The target is the organic solvent tolerance-like N-terminal domain-containing protein from a Planctomycetaceae bacterium.

Target sequence: MSRLNAFFMLAVLSIASSARGDDFIPAELAAARAGEKATIEMRVESSRLLADRAEPVCFLNSQKNYRDSRNFTVVIFSKALKKFAEHGIENPAEYYAEKNLRVTGEIGLRQGNPQMIVEYPGQIEVVKVDEAE

Starting minibinder sequence: QSAFGEVLELFFKGKPEEVKKNIDYYAEKFTEEDKEDFLSFRPYLDEEEIKIMEKIIKKSKKIKKNQ

A model of the two together, with the target as the first chain:
């Protein structure tokens, strides 16, 4: 029992180190890193909450035109939206609009476009804009 | 979680084949609310995904007709 606990603690430390995401990547470079866990830096240039049904979905885009080849999209599905609401963010599309973000998670591709499916509010950090604005 | 909600997450994770393998499961679970959610989300789906959803809907109607 004590030997298993010690081994578990070492495994937990390794997992915590891996889960941190060591790379800061500009949103326009995310597509080349698909499959990797990283932190994406982006400004929310456009956003939308599709909220007309029981299963709402939120999109946060790094470009005003989501078809822009440099665009990166944060996708927040309904289960995660409930967690944002519990965290005090009722509409992430409005809350994050025009803010600079660091978003940590796995970089994916959707129809050839880079994205990150965000499952909880802690994956998104709003960056203080003392240098970027 | 709704049937369409489950399917949608699999599509976004790049796993349409998992949806195809389980069409009967989704068709049995599929509701009128799922259909309405699909229709509102349709502009964001590609042709393959739309065809999969149409199969689910068709089977769902057949299951309910045979009840």
């Amino acid at each position: 029992m004590s030997r298993l606990n010690a081994f578990f603690m070492l495994a937990v430390l390794s997992i915590a180190s891996s889960a941190r995401g060591d790379d800061f990547i500009p949103a326009e470079l995310a597509a080349a890193r698909a499959g990797e866990k990283a932190t994406i830096e982006m400004r929310v240039e456009s956003s939308r909450l599709l909220a007309d049904r029981a299963e709402p979905v939120c999109f946060l885009n790094s470009q005003k035109n989501y078809r822009d080849s440099r665009n990166f999209t944060v996708v927040i599905f309904s289960k995660a939206l409930k967690k944002f609401a519990e965290h005090g963010i009722e509409n992430p599309a409005e809350y994050y609009a025009e803010k600079n973000l660091r978003v940590t998670g796995e970089i994916g591709l959707r129809q050839g476009n880079p994205q990150m499916i965000v499952e909880y509010p802690g994956q998104i950090e709003v960056v203080k804009v003392d240098e970027a604005e | 979680q709704s049937a369409f909600g489950e399917v949608l997450e699999l599509f976004f994770k790049g796993k349409p084949e998992e949806v195809k393998k389980n069409i009967d499961y989704y068709a049995e679970k599929f509701t009128e609310e799922d259909k309405e959610d699909f229709l509102s989300f349709r502009p964001y789906l590609d042709e393959e995904e739309i065809k999969i959803m149409e199969k689910i809907i068709k089977k769902s109607k057949k299951i309910k007709k045979n009840q």

All structures and outcomes here are computed predictions, not measurements.

If asparagine is introduced in place of the binder's Gly5, the predicted verdict for binding is essentially no change. Gly5, in helix 1, only grazes the target's Glu55, whereas asparagine rests against it and forms a hydrogen bond. Meanwhile, the binder's Gln1 loses its contact with the target's Lys79. An added hydrogen bond need not bring a net gain, and the starting sequence remains the working design.

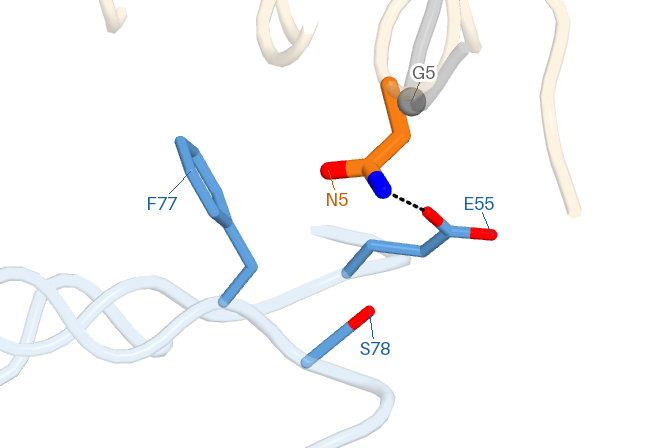
Asparagine in place of Gly5 near the target's Glu55, Phe77 and Ser78, with the old side chain gray, the new one orange and target residues blue. Throughout, dashed lines are the polar contacts of just the one model drawn; only those that persist from model to model count as bonds in the text.

Relative to the working design, glutamine in place of Phe12 is predicted to strongly disfavor complex formation. From helix 1, Phe12 nestles against the target's Phe59, Val75, Phe77 and Arg110, while its backbone hydrogen-bonds to Gln115. With glutamine, the binder has no reliable placement on the target. A flexible, polar amide is probably a poor substitute for a ring in this largely hydrophobic patch.

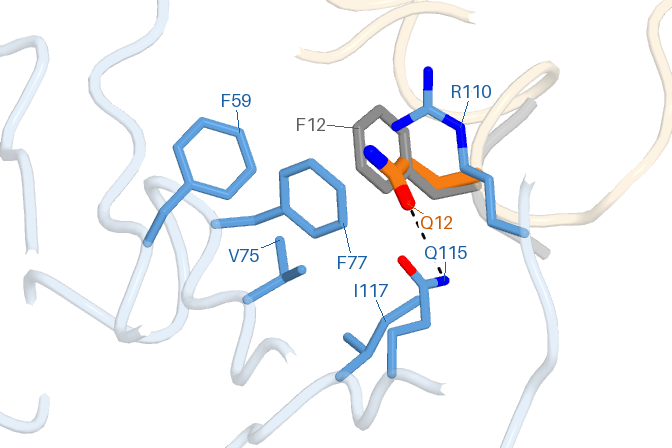
Glutamine in place of Phe12, among the target's Phe59, Val75, Phe77 and Arg110.

Tyrosine in place of Leu8, together with glutamine in place of Glu33, greatly weakens predicted binding. Tyrosine lies against the target's Phe77, as Leu8 does from helix 1. In helix 3, Glu33 skims the target's Ala54, and glutamine skims both Arg53 and Ala54. The binder's Gln1 also leaves the target's Lys79. These modest shifts do not explain the loss, and this design alone cannot assign it to either substitution.

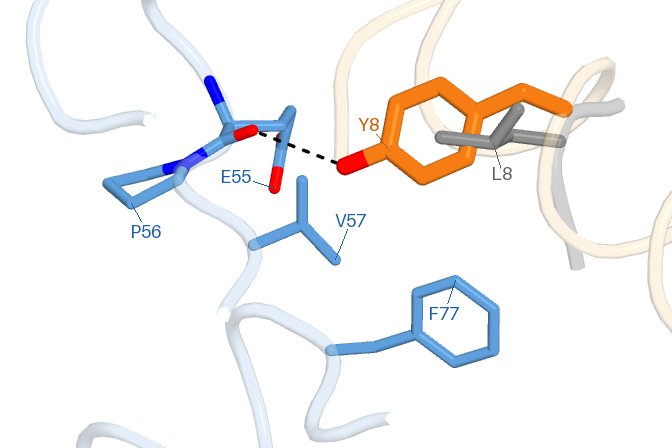
Tyrosine in place of Leu8, beside the target's Glu55, Pro56, Val57 and Phe77.

The expectation for methionine in place of Glu9 is weaker binding. Both side chains lean on the target's Phe77 from helix 1. The binder's Tyr44 gains contact with the target's Tyr66, but binder residues Gln1 and Ser2 respectively lose a contact with the target's Lys79 and a hydrogen bond to its Glu55. A greasier side chain beside an aromatic ring looks attractive, yet any benefit may be outweighed by the loosened N-terminus.

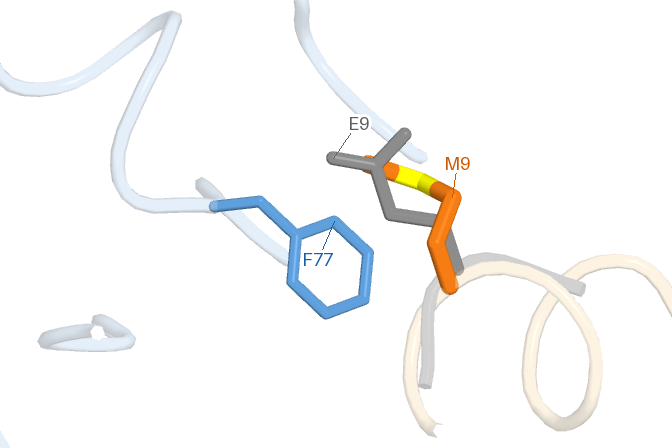
Methionine in place of Glu9, next to the target's Phe77.

Modelled in complex with the target, the design with serine in place of Phe12 is seemingly a much weaker binder. No dependable bound arrangement emerges. Serine is presumably too small and polar to cover the target's Phe59, Val75 and Phe77 as phenylalanine does. As with glutamine, the backbone could still hydrogen-bond to the target's Gln115 in principle, which suggests that the side chain is what holds this segment in position.

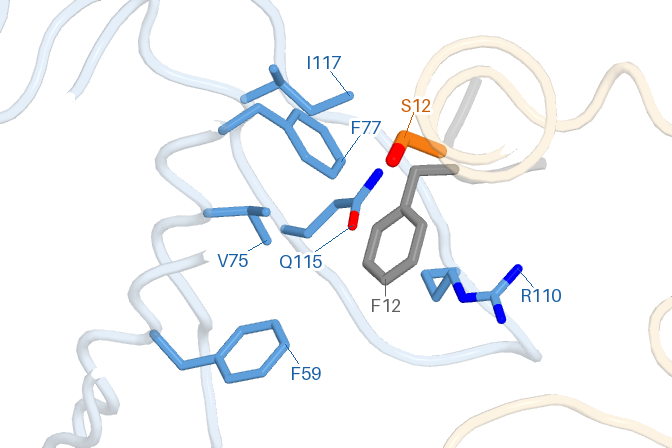
Serine in place of Phe12, laid onto the working design's pose, with the target's Phe59, Val75, Phe77 and Arg110.

Judged against the working design, glutamine in place of Glu36 confers no real change in predicted binding. Neither residue makes lasting contact with the target from this helix 3 position, so its charge probably matters little. The contact between the binder's Gln1 and the target's Lys79 disappears again, without evident cost. The substitution is not kept.

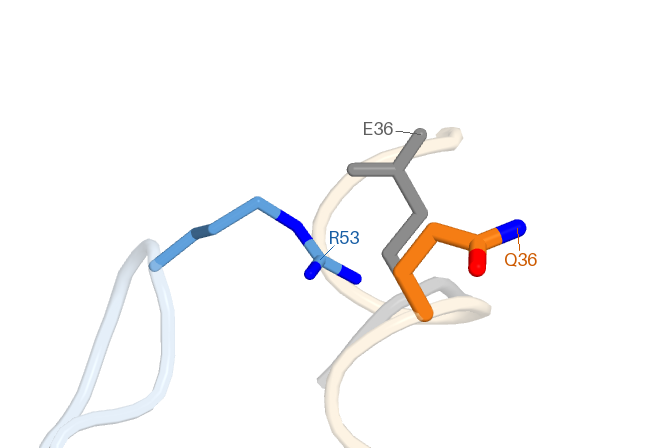
Glutamine in place of Glu36, shown with the target's Arg53.

If lysine is introduced in place of Ser40, the computed verdict is impaired binding. Ser40, in helix 3, lightly touches the target's Arg53. Lysine brushes the target's Asp52 instead, and the binder's Asp37 stops resting against Arg53. A long, positive side chain may disturb the neighboring arginine, whereas a small, neutral serine leaves it room.

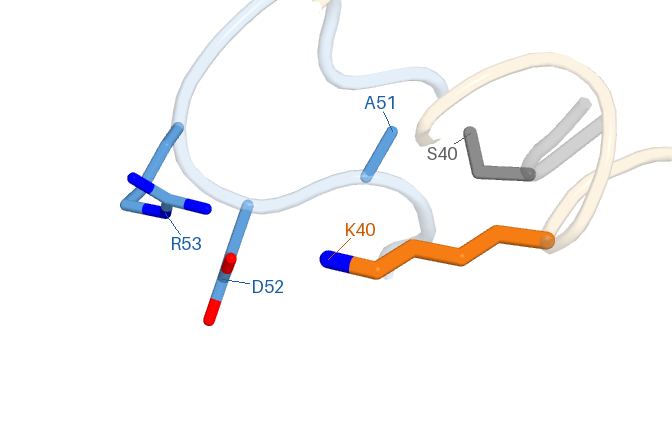
Lysine in place of Ser40, near the target's Ala51, Asp52 and Arg53.

Relative to the working design, threonine in place of Ser2 seems to favor complex formation in the model. In the N-terminal loop, threonine preserves serine's packing against the target's Glu55 and both its backbone and side-chain hydrogen bonds to that residue. Elsewhere, the binder's Tyr44 gains the target's Tyr66, while its Gln1 gives up the target's Lys79. Threonine retains the hydroxyl and adds a methyl branch that may steady the loop. Thr2 joins the working design.

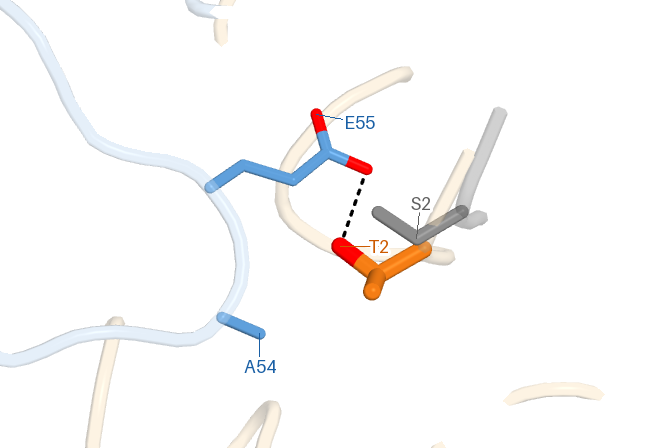
Threonine in place of Ser2, beside the target's Ala54 and Glu55.

Tyrosine in place of both Phe12 and Glu49 sharply weakens predicted binding, leaving no credible docked position. In the working design, Phe12 covers the target's hydrophobic patch, and Glu49, in helix 4, forms a salt bridge with the target's Arg110. The first substitution could push a hydroxyl into nonpolar surroundings, and the second removes the charge that pairs with arginine. Either or both could be responsible.

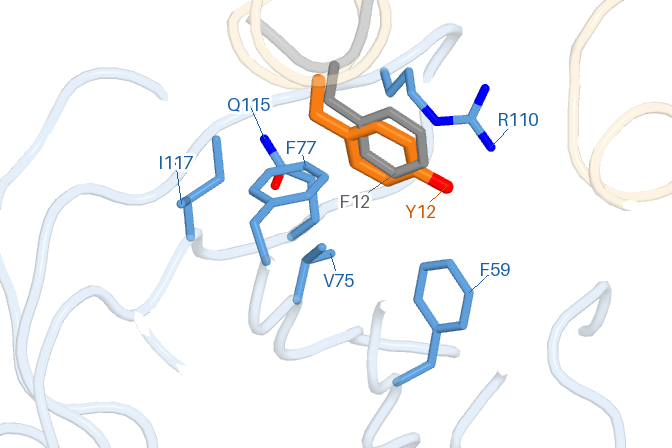
Tyrosine in place of Phe12, among the target's Phe59, Val75, Phe77 and Arg110.

Arginine in place of Gln1, with lysine in place of Thr2, is expected to weaken binding. Gln1 now hydrogen-bonds to the target's Glu55 in the working design. Arginine makes this a salt bridge but brings positive charge close to the target's Lys79. Lysine keeps threonine's packing and backbone bond to Glu55 while losing the side-chain bond. Although the binder's Asp37 gains contact with the target's Ala54, repulsion and the missing hydroxyl may outweigh the gains.

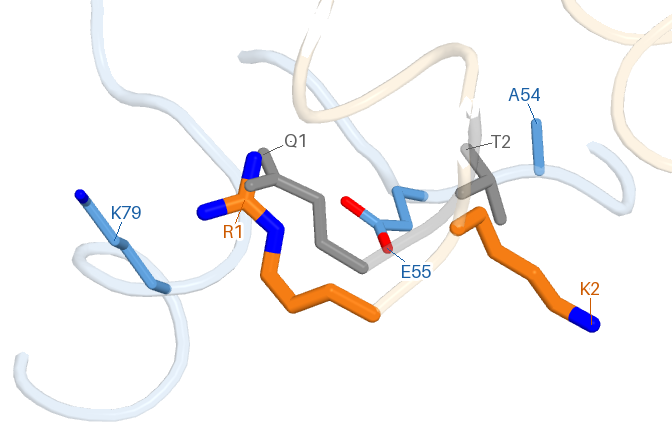
Arginine in place of Gln1 and lysine in place of Thr2, near the target's Ala54, Glu55 and Lys79.

The design with glutamate in place of Pro43, modelled with the target, is seemingly a stronger binder. In helix 3, the backbone of Pro43 hydrogen-bonds to the target's Arg67, whereas glutamate only grazes Tyr66 and Arg67. The binder's adjacent Tyr44, however, gains contact with the target's Phe59. Removing proline's constraint may let Tyr44 settle more snugly, and negative charge near Arg67 could also help. Glu43 is carried forward with Thr2.

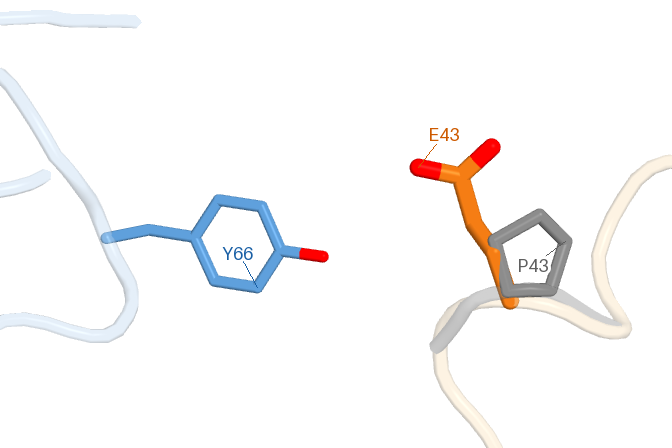
Glutamate in place of Pro43, next to the target's Tyr66.

Judged against the working design, alanine in place of Phe41 confers greatly diminished predicted binding. From helix 3, Phe41 spans the target's Leu50, Arg53, Val57 and Phe59, while alanine scarcely reaches Leu50. The binder's Glu43 gains a hydrogen bond to the target's Tyr66, but binder residues Gln1, Asp37 and Tyr44 each lose one to the target. Removing the ring probably leaves a hydrophobic gap and unsettles the polar contacts around it.

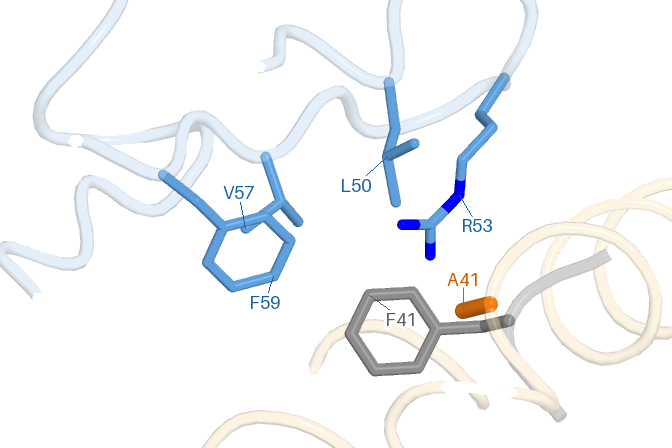
Alanine in place of Phe41, facing the target's Leu50, Arg53, Val57 and Phe59.

If phenylalanine is introduced in place of Leu8, the predicted verdict is severe impairment. The ring keeps leucine's contact with the target's Phe77 and also reaches Val57. Yet hydrogen bonds vanish between the binder's Gln1 and the target's Glu55, and between the binder's Asp37 and the target's Arg53 and Ala54. Extra bulk may wedge the binder away from this target loop, a reading also consistent with the earlier Tyr8 design.

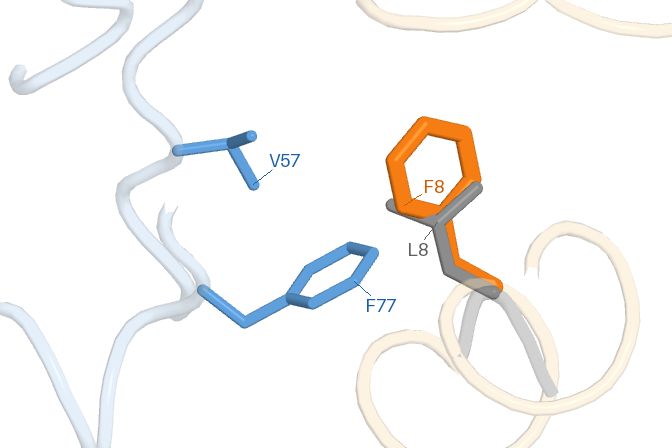
Phenylalanine in place of Leu8, beside the target's Val57 and Phe77.

Relative to the working design, asparagine in place of Glu9 seems to strongly disfavor the modelled complex. Asparagine still meets the target's Phe77 and removes a negative charge close to its Glu55, which might have been expected to help. The binder's Gln1, however, loses its hydrogen bond to Glu55. The contacts do not explain so large a drop, though asparagine's low preference for helices may be why it fares worse than methionine.

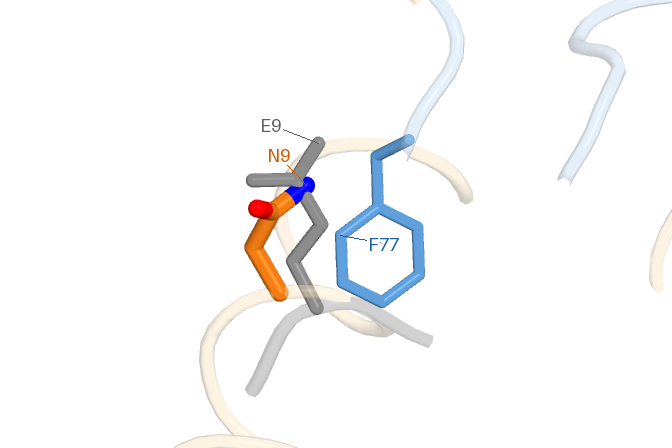
Asparagine in place of Glu9, next to the target's Phe77.

Tryptophan in place of Leu45, combined with phenylalanine in place of Glu49, greatly weakens computed binding, and the binder's position becomes uncertain. Leu45, in the loop after helix 3, only brushes the target's Arg110 and Gln111, while Glu49 pairs with Arg110. The rings may crowd this edge, and phenylalanine cannot form the salt bridge. Both designs lacking Glu49 fare badly, but each has a second substitution, so its importance remains an inference.

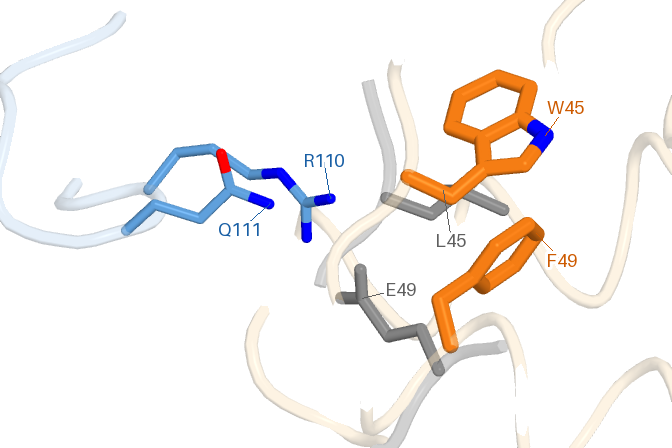
Tryptophan in place of Leu45 and phenylalanine in place of Glu49, laid onto the working design's pose, near the target's Arg110 and Gln111.

The expectation for alanine in place of Leu8 is much weaker binding. Alanine hardly reaches the target's Phe77, on which leucine rests. The binder's Asp37 trades a hydrogen bond to the target's Arg53 for one to the backbone of its Glu55, and the binder's Asp46 meets the target's Gln111. Binder residues Gln1 and Tyr44 each lose a hydrogen bond to the target. With both smaller and larger side chains doing poorly, position 8 appears to need a close match in size.

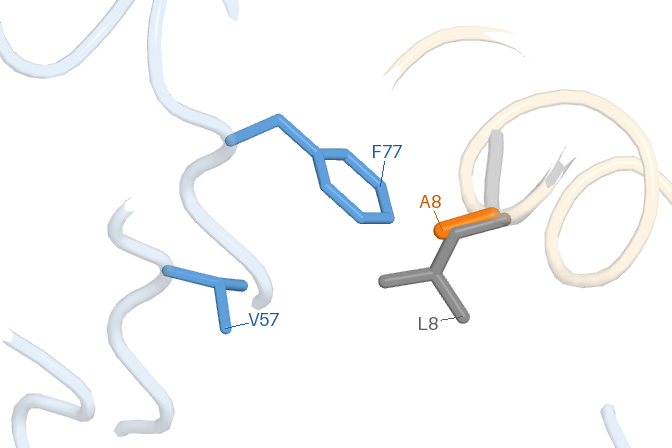
Alanine in place of Leu8, beside the target's Val57 and Phe77.

Modelled with the target, the design with tryptophan in place of Asp37 and tyrosine in place of Phe41 is seemingly a far weaker binder. In helix 3, tryptophan lies along the target's Arg53, Ala54 and Glu55 but lacks aspartate's hydrogen bonds to the first two. Tyrosine keeps the target's Leu50 and Val57 and bonds to the Glu55 backbone, while giving up Arg53 and Phe59. The binder's Gln1 and Glu33 also lose contacts. The new interactions apparently fail to repay the old, though neither substitution can be singled out.

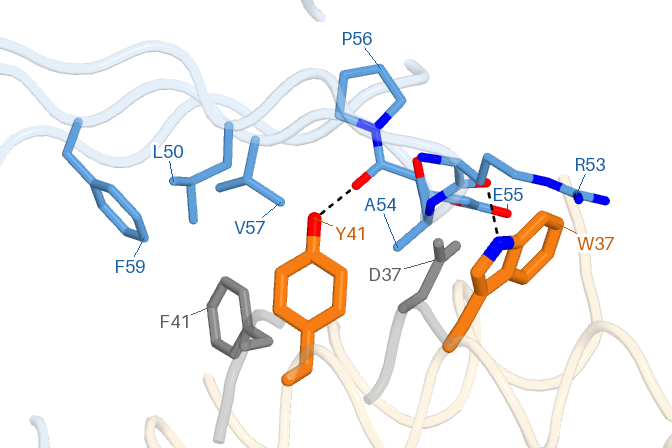
Tryptophan in place of Asp37 and tyrosine in place of Phe41, with the target's Leu50, Arg53, Ala54, Glu55, Val57 and Phe59.

Judged against the working design, histidine in place of Gly5 confers much poorer predicted binding. Where glycine just skims the target's Glu55, histidine presses on Glu55 and Ser78 and hydrogen-bonds to the Ser78 backbone. The binder's Gln1 and Thr2 each lose a hydrogen bond to Glu55, and its Asp37 loses one to the target's Arg53. Since the smaller asparagine is tolerated here, the ring may exceed the available space.

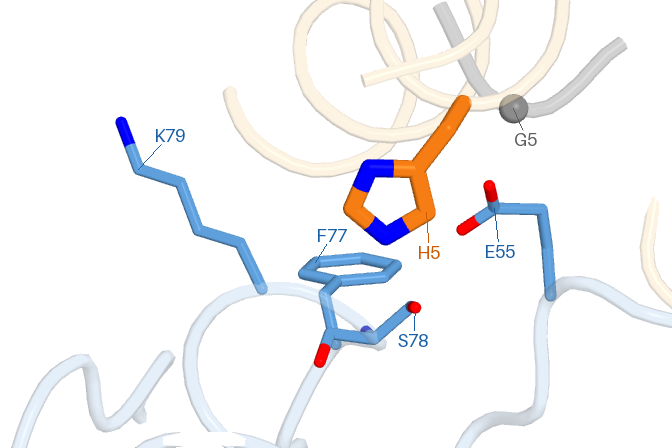
Histidine in place of Gly5, near the target's Glu55, Phe77, Ser78 and Lys79.

If glutamine is introduced in place of Glu33 along with tyrosine in place of Lys35, the predicted verdict is improved binding, and both are kept. In helix 3, Glu33 now rests on the target's Ala54, whereas glutamine only brushes Arg53 and Ala54. Position 35 has no persistent target contact before or after. The contacts do not explain the gain, and neither substitution can take sole credit. Gln33 also appeared in the poor Tyr8 design, which now points toward Tyr8 as the likelier problem there.

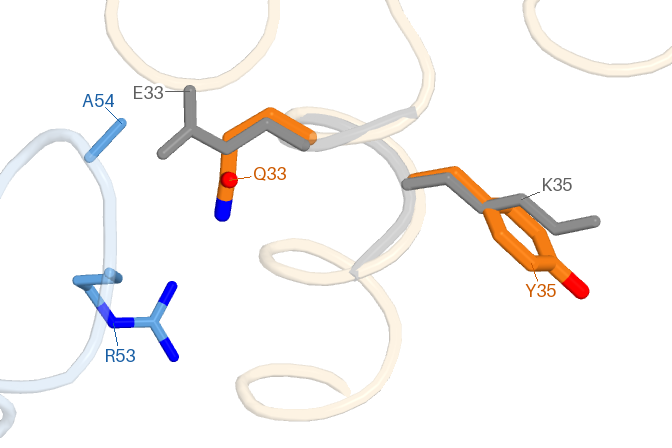
Glutamine in place of Glu33 and tyrosine in place of Lys35, shown with the target's Arg53 and Ala54.

The best design overall carries Thr2, Gln33, Tyr35 and Glu43. It is predicted to bind far better than the starting minibinder, and its interface is modelled with confidence.

Final sequence: QTAFGEVLELFFKGKPEEVKKNIDYYAEKFTEQDYEDFLSFREYLDEEEIKIMEKIIKKSKKIKKNQ

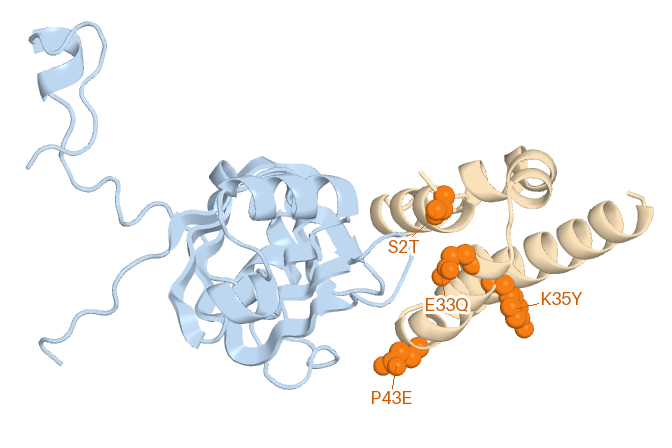
The whole final complex, with the target pale blue, the binder pale orange and side chains that differ from the start as orange spheres.

The predictions favor a binder with a closely fitted hydrophobic center: Phe12 against the target's Phe59, Val75, Phe77 and Arg110, Phe41 against its Leu50, Arg53 and Phe59, and a medium-sized Leu8 against its Phe77. The binder's Tyr44, never substituted here, extends this surface over the target's Leu50, Phe59 and Tyr66 and hydrogen-bonds to Arg48, Arg110 and Gln111.

Around that center, the predictions favor polar side chains. The binder's Gln1 and Thr2 hydrogen-bond to the target's Glu55, its Asp37 and small Ser40 engage the target's Arg53, and its Glu49 pairs with the target's Arg110. Glutamate is preferred to methionine or asparagine at binder position 9, and to proline at position 43. The predicted gains all come from substitutions at or beyond the rim that leave the central residues intact.

The changes to avoid, by these predictions, are small or polar replacements for the binder's Phe12 and Phe41, shrinking or enlarging Leu8, a bulky ring at position 5, and added positive charge at position 40 or at positions 1 and 2 together. A new contact tends to be a poor trade when it costs existing hydrogen bonds to the target's loop from Arg53 to Glu55.